The binder covers a surface of helices and a connecting loop on a hydroxyacylglutathione hydrolase C-terminal domain-containing protein from Enterobacteriaceae. It is a nanobody, whose variable loops are called CDR1, CDR2 and CDR3.

Target sequence: SGGCGRLFEGTPSQMYQSLMKINSLPDDTLICCAHEYTLAIIKFALSILPHDSFINEYYRKVKELRVKKQMTLPVILKNERKINLFLRTEDIDLINEINKETILQQPEARFAWLRSKKDTF

Starting nanobody: QVQLQESGGGLVQAGGSLRLSCAASGSISSANEVGWYRQAPGKQREFVAISVGRYPFYAGSVKGRFTISRDNAKNTVYLQMNSLEPEDTAVYYCNVVIGKQQYWGQGTQVTVSA

All structures and binding changes here are computed, and none is measured in the lab. Numbering runs sequentially along each chain, without an antibody numbering scheme. Each step makes substitutions in the parent sequence, the best nanobody so far, and is compared with it.

## Step 1

What happens with E33Q/Q102Y, in CDR1 and CDR3?

Result: Predicted binding is much stronger, and this variant becomes the parent sequence. The starting nanobody has no reliable placement on the target. Now Y102 lies against target I103 and Q105 and hydrogen-bonds to their backbone, while Q33 grazes target L104 and A109. A ring covering the loop and the removal of a charge could both help.

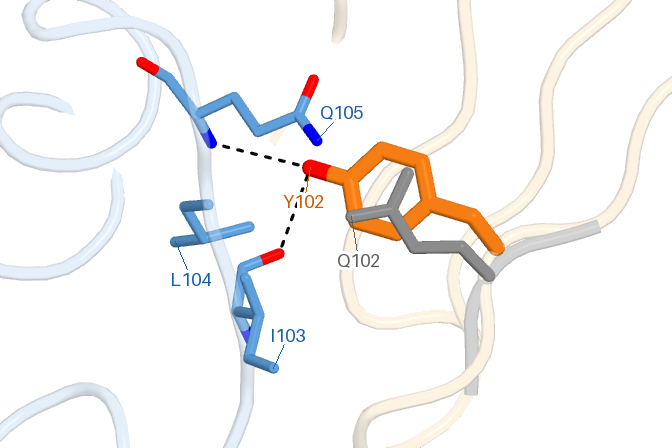
Q102Y beside target I103, L104 and Q105, with the old side chain gray, the new one orange and target residues blue. Dashes in these pictures mark polar contacts in a single prediction; a bond that most other predictions lack is treated as absent in the text.

## Step 2

How does Q33I, in CDR1, fare?

Result: The modelled interface deteriorates sharply. Q33 only brushes target L104 and A109, yet isoleucine leaves the binder without a dependable pose. Those light contacts do not explain the loss, though a branched, nonpolar side chain may fit poorly here.

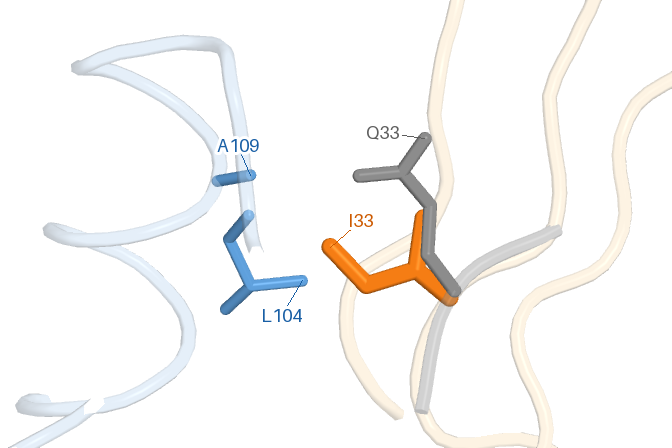
Q33I overlaid on the parent's pose, near target L104 and A109.

## Step 3

What does V52A/P56L do in CDR2?

Result: It is predicted to impair binding. V52 nestles against target A109, A112 and W113, and P56 has no consistent partner. The variant docks differently, with A52 on target F8 and L56 making a backbone hydrogen bond with target C32. A smaller hydrophobic group or the loss of proline's rigidity may undermine the original arrangement.

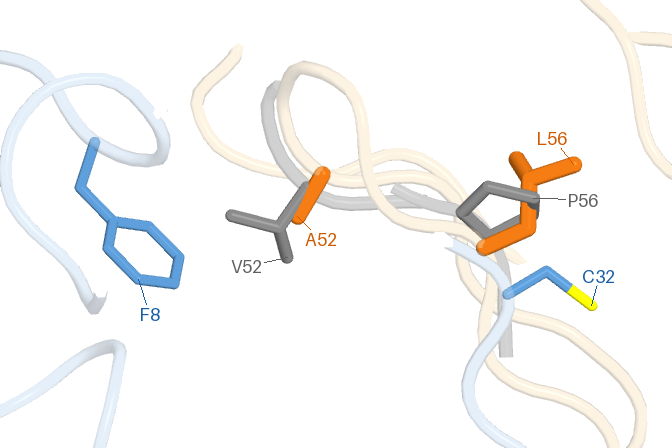
V52A/P56L with target F8 and C32, the old binder overlaid on the new pose.

## Step 4

What follows from I50V/Y102I, in CDR2 and CDR3?

Result: The modelled interaction gets weaker. I50 rests on target Q106 and A109, whereas the shorter valine hardly reaches A109. I102 still meets target I103 but loses tyrosine's hydrogen bonds and its packing on Q105. Both smaller side chains cover less surface, a plausible cause.

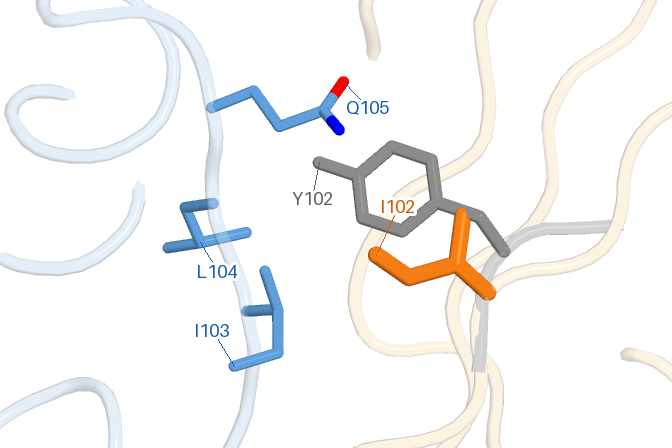
Y102I next to target I103, L104 and Q105.

## Step 5

How does G53T/Y58G, in CDR2, compare?

Result: The predicted effect is positive, and the pair is carried forward. T53 packs against target S116, which glycine only skims, and binder Y55 joins it there. G58 lightly touches target S13, where tyrosine has no stable contact, although binder K63 loses its hydrogen bond to S13. Added packing and reduced bulk may each contribute.

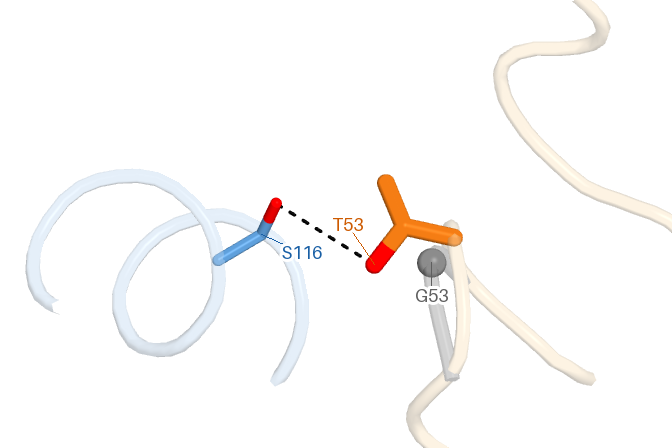
G53T beside target S116.

## Step 6

What is the effect of V52E/G99Y, in CDR2 and CDR3?

Result: Predicted binding is far weaker. In the parent sequence, V52 sits on target A109, A112 and W113, and the G99 backbone hydrogen-bonds to target T102. The variant has no convincing pose. Burying a charge on that nonpolar patch is probably costly, though tyrosine may also interfere.

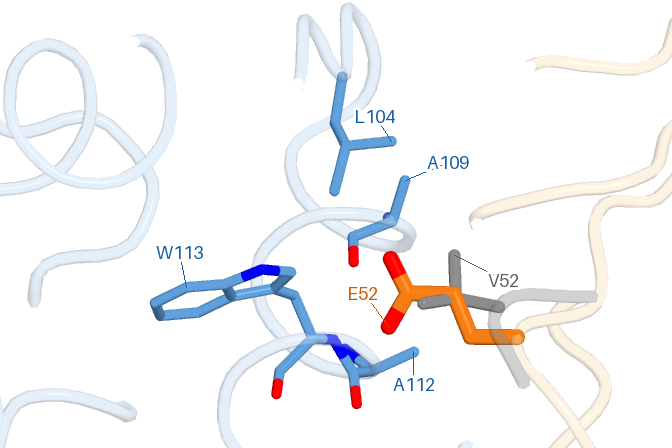
V52E overlaid on the parent's pose, among target L104, A109, A112 and W113.

## Step 7

What comes of N32T/Q33E, in CDR1?

Result: The modelled interface deteriorates. T32 keeps asparagine's contact with target T102 and adds L104, while E33 grazes L104 and A109 as glutamine does. Binder Y102, however, loses its hydrogen bond to the target I103 backbone. That loss or the restored charge may outweigh the extra packing.

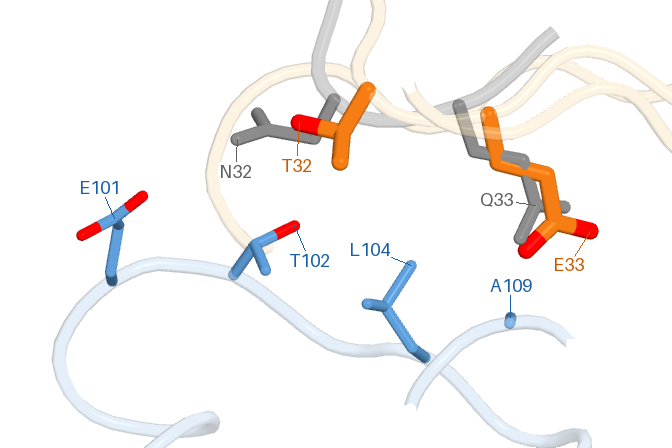
N32T/Q33E near target E101, T102, L104 and A109.

## Step 8

How does binding respond to F57Y/G99T, in CDR2 and CDR3?

Result: The predicted effect is strongly negative. F57 touches target P12, S13, Y16, E108, F111 and A112. Tyrosine gains a hydrogen bond to target Q17 but loses F111 and A112, and binder I50 and Y55 also give up packing. T99 retains the backbone bond to target T102. The added hydroxyl may draw the ring out of its seat, but threonine's share is unknown.

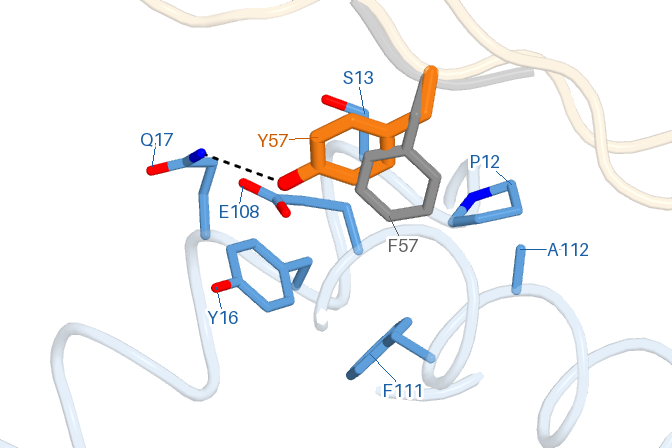
F57Y with target P12, S13, Y16, Q17, E108, F111 and A112.

## Step 9

What does I50F/Y55R change in CDR2?

Result: The modelled interaction gets much weaker. F50 meets target Q106, E108 and A109, as isoleucine does. Y55 spans target P12, A112, R115, S116 and D119, hydrogen-bonding to D119; arginine keeps only S116 and D119. It forms a salt bridge with D119, but binder R54 loses its own. The new charge pairing thus seems only to replace an existing one, at the cost of aromatic packing.

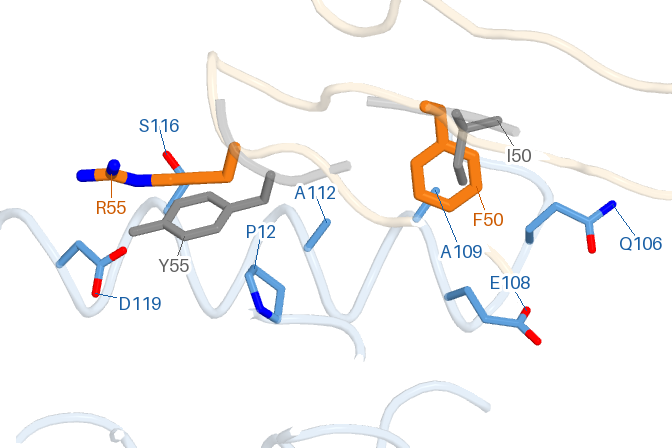
I50F/Y55R near target P12, Q106, E108, A109, A112, S116 and D119.

## Step 10

Where does G58S/G99R, in CDR2 and CDR3, lead?

Result: Predicted binding is essentially unchanged, and the parent sequence is retained. S58 brushes target S13 just as glycine does, and R99 preserves the hydrogen bond to target T102. That bond uses the binder's backbone, which may explain why a long side chain is tolerated.

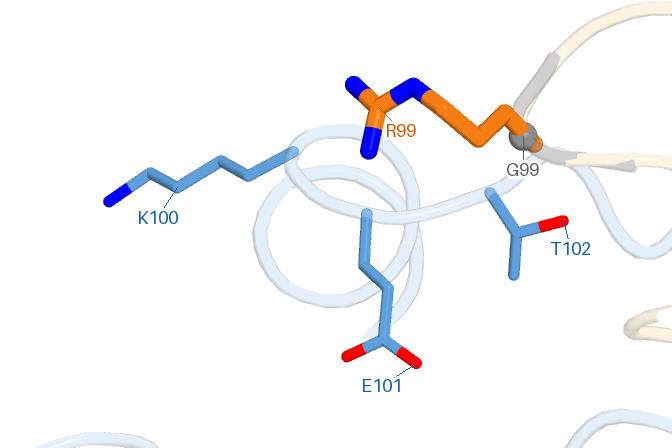
G99R beside target K100, E101 and T102.

## Step 11

How does G58N/Y102R, in CDR2 and CDR3, perform?

Result: It is predicted to impair binding severely. N58 loses the light touch on target S13. R102 still hydrogen-bonds to the target I103 backbone, but the bond to Q105 and tyrosine's packing on both residues disappear. Binder K100 also loses its bond to the target N99 backbone. A flexible, charged chain may replace the flat ring poorly.

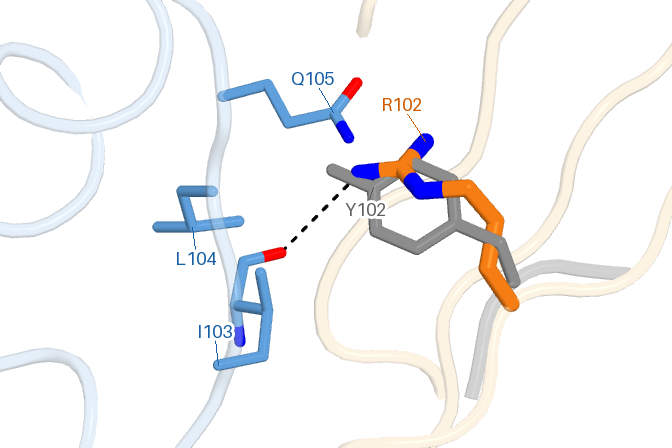
Y102R next to target I103, L104 and Q105.

## Step 12

What about N32Y/Y102F, in CDR1 and CDR3?

Result: Predicted binding is weaker. Y32 extends asparagine's contact with target T102 to E101 and W113, hydrogen-bonding to E101. F102 keeps the packing on target I103 and Q105 without the hydrogen bonds, and binder R54 loses its salt bridge to target D119. This suggests that the Y102 hydroxyl matters, although the substitutions are not separated.

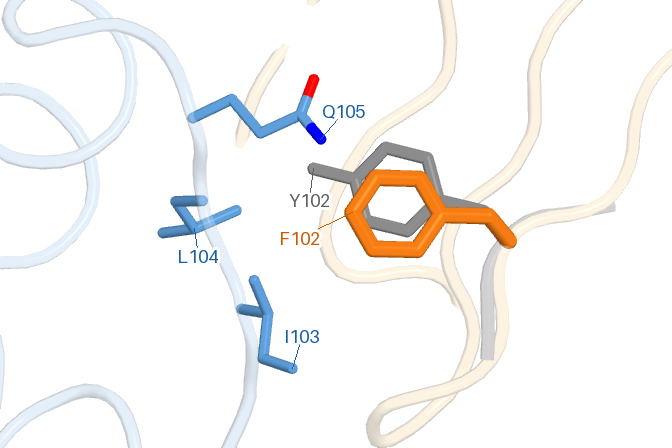
Y102F against target I103, L104 and Q105.

## Step 13

What happens with V52Y/G99R, in CDR2 and CDR3?

Result: The modelled interface deteriorates greatly. Y52 keeps target A112 and W113 but trades A109 for L104, while binder N32 and T53 lose their packing on target T102 and S116. R99 keeps its bond to T102 and adds a backbone bond with target I103. Since G99R is tolerated in step 10, crowding by tyrosine is the likelier cause.

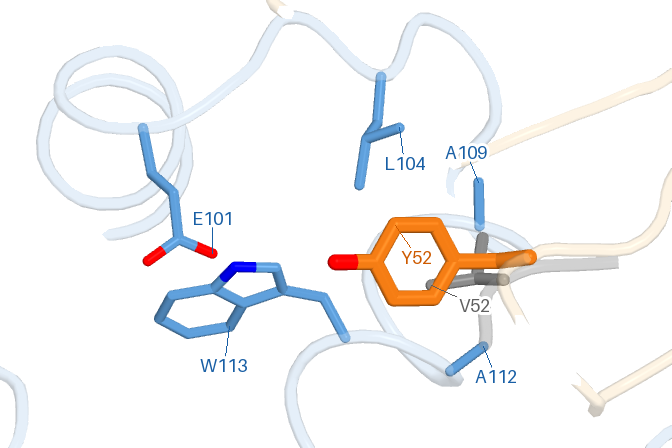
V52Y among target E101, L104, A109, A112 and W113.

## Step 14

How does I50H/Y55Q, in CDR2, fare?

Result: The predicted effect is heavily negative. I50 rests on target Q106, E108 and A109, and Y55 reaches from target P12 to D119. With more polar residues at both positions, no trustworthy pose emerges, possibly because too much nonpolar packing is lost.

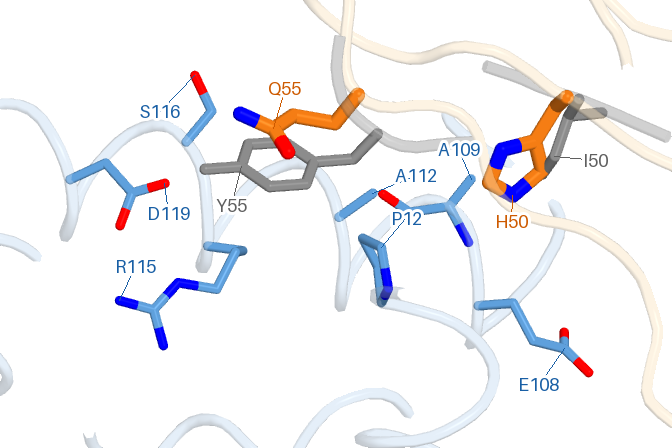
I50H/Y55Q with target P12, E108, A109, A112, R115, S116 and D119.

## Step 15

What does Y55K do in CDR2?

Result: The modelled interaction gets far weaker. Tyrosine's broad packing and hydrogen bond to target D119 give way to a binder with no settled placement. Lysine could in principle pair with D119, but this lone substitution suggests that charge cannot replace the ring, consistent with the arginine and glutamine variants.

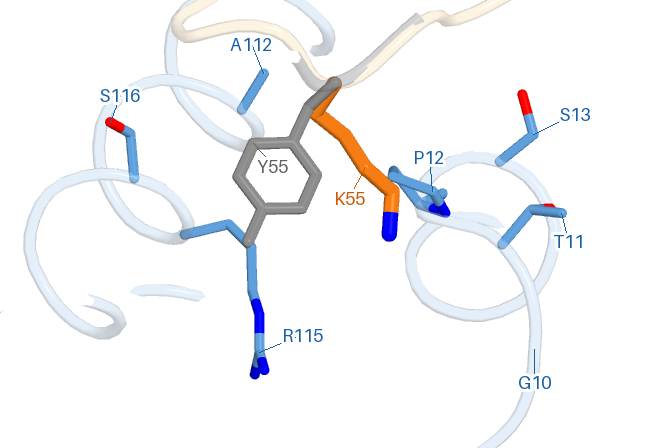
Y55K overlaid on the parent's pose, near target P12, S13, A112, R115 and S116.

## Step 16

How does F57M, in CDR2, compare?

Result: It is predicted to improve binding and becomes the parent sequence. Methionine touches the same target residues as phenylalanine: P12, S13, Y16, E108, F111 and A112. Binder K100 gains packing on target T102, while I50 loses target Q106. These contacts do not clearly explain the gain; a flexible nonpolar chain may simply fit more closely.

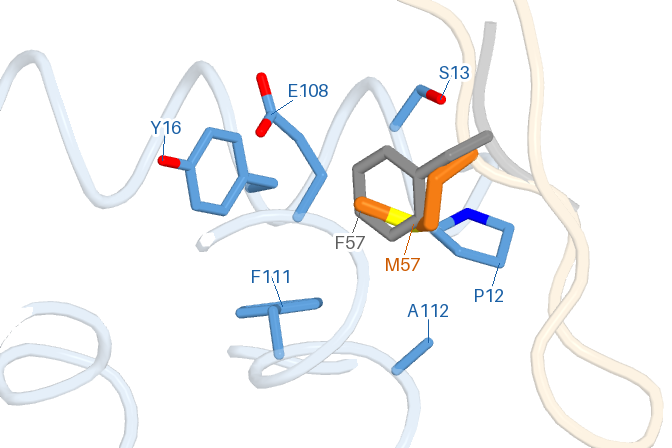
F57M among target P12, S13, Y16, E108, F111 and A112.

## Step 17

What is the effect of V52I/M57F, in CDR2?

Result: Predicted binding is weaker. I52 keeps target A109 and A112 but loses valine's contact with W113. F57 has the same partners as methionine, and binder I50 regains target Q106 while Y55 loses A112. Undoing step 16 probably costs something, so isoleucine's own effect is uncertain.

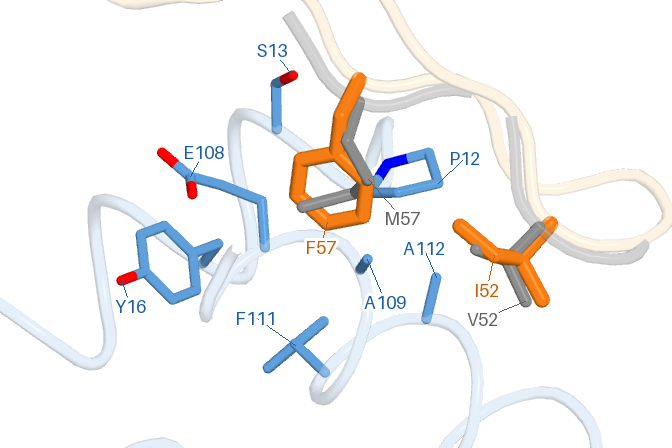
V52I/M57F with target P12, S13, Y16, E108, A109, F111 and A112.

## What the predictions favor

The best design comes from step 16 and carries E33Q/G53T/F57M/Y58G/Q102Y. Its modelled interface is confident, and its predicted binding is far stronger than the starting nanobody's.

Final nanobody: QVQLQESGGGLVQAGGSLRLSCAASGSISSANQVGWYRQAPGKQREFVAISVTRYPMGAGSVKGRFTISRDNAKNTVYLQMNSLEPEDTAVYYCNVVIGKQYYWGQGTQVTVSA

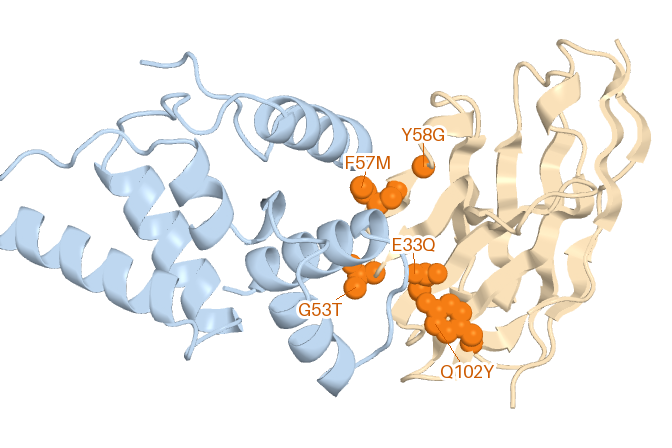
The final complex, with the target pale blue, the binder pale orange and side chains that differ from the start as orange spheres.

On the target's helices, the predictions favor close packing by CDR2. Binder Y55 supplies a ring over target P12, A112, R115 and S116 and a hydrogen bond to D119, which also pairs with binder R54. Flexible, nonpolar methionine is preferred at binder position 57, against target P12, Y16 and F111. Compact V52 suits target A109, A112 and W113, supported by binder I50 on E108 and A109 and T53 on S116.

Along the target's loop, the predictions favor tyrosine at binder position 102, which both packs on I103 and Q105 and bonds to their backbone. Neutral, polar Q33 sits by target L104. Binder positions 58 and 99 bond through their backbones to target S13 and T102; glycine serves at both, and serine and arginine, respectively, are tolerated together.

The clearest substitutions to avoid are Q33I and Y55K, each tested alone. Paired substitutions also caution against replacing binder I50 or Y102, changing the size or charge of V52, or putting tyrosine at position 57. A new hydrogen bond or salt bridge offers no predicted gain here when existing packing or bonds are lost with it.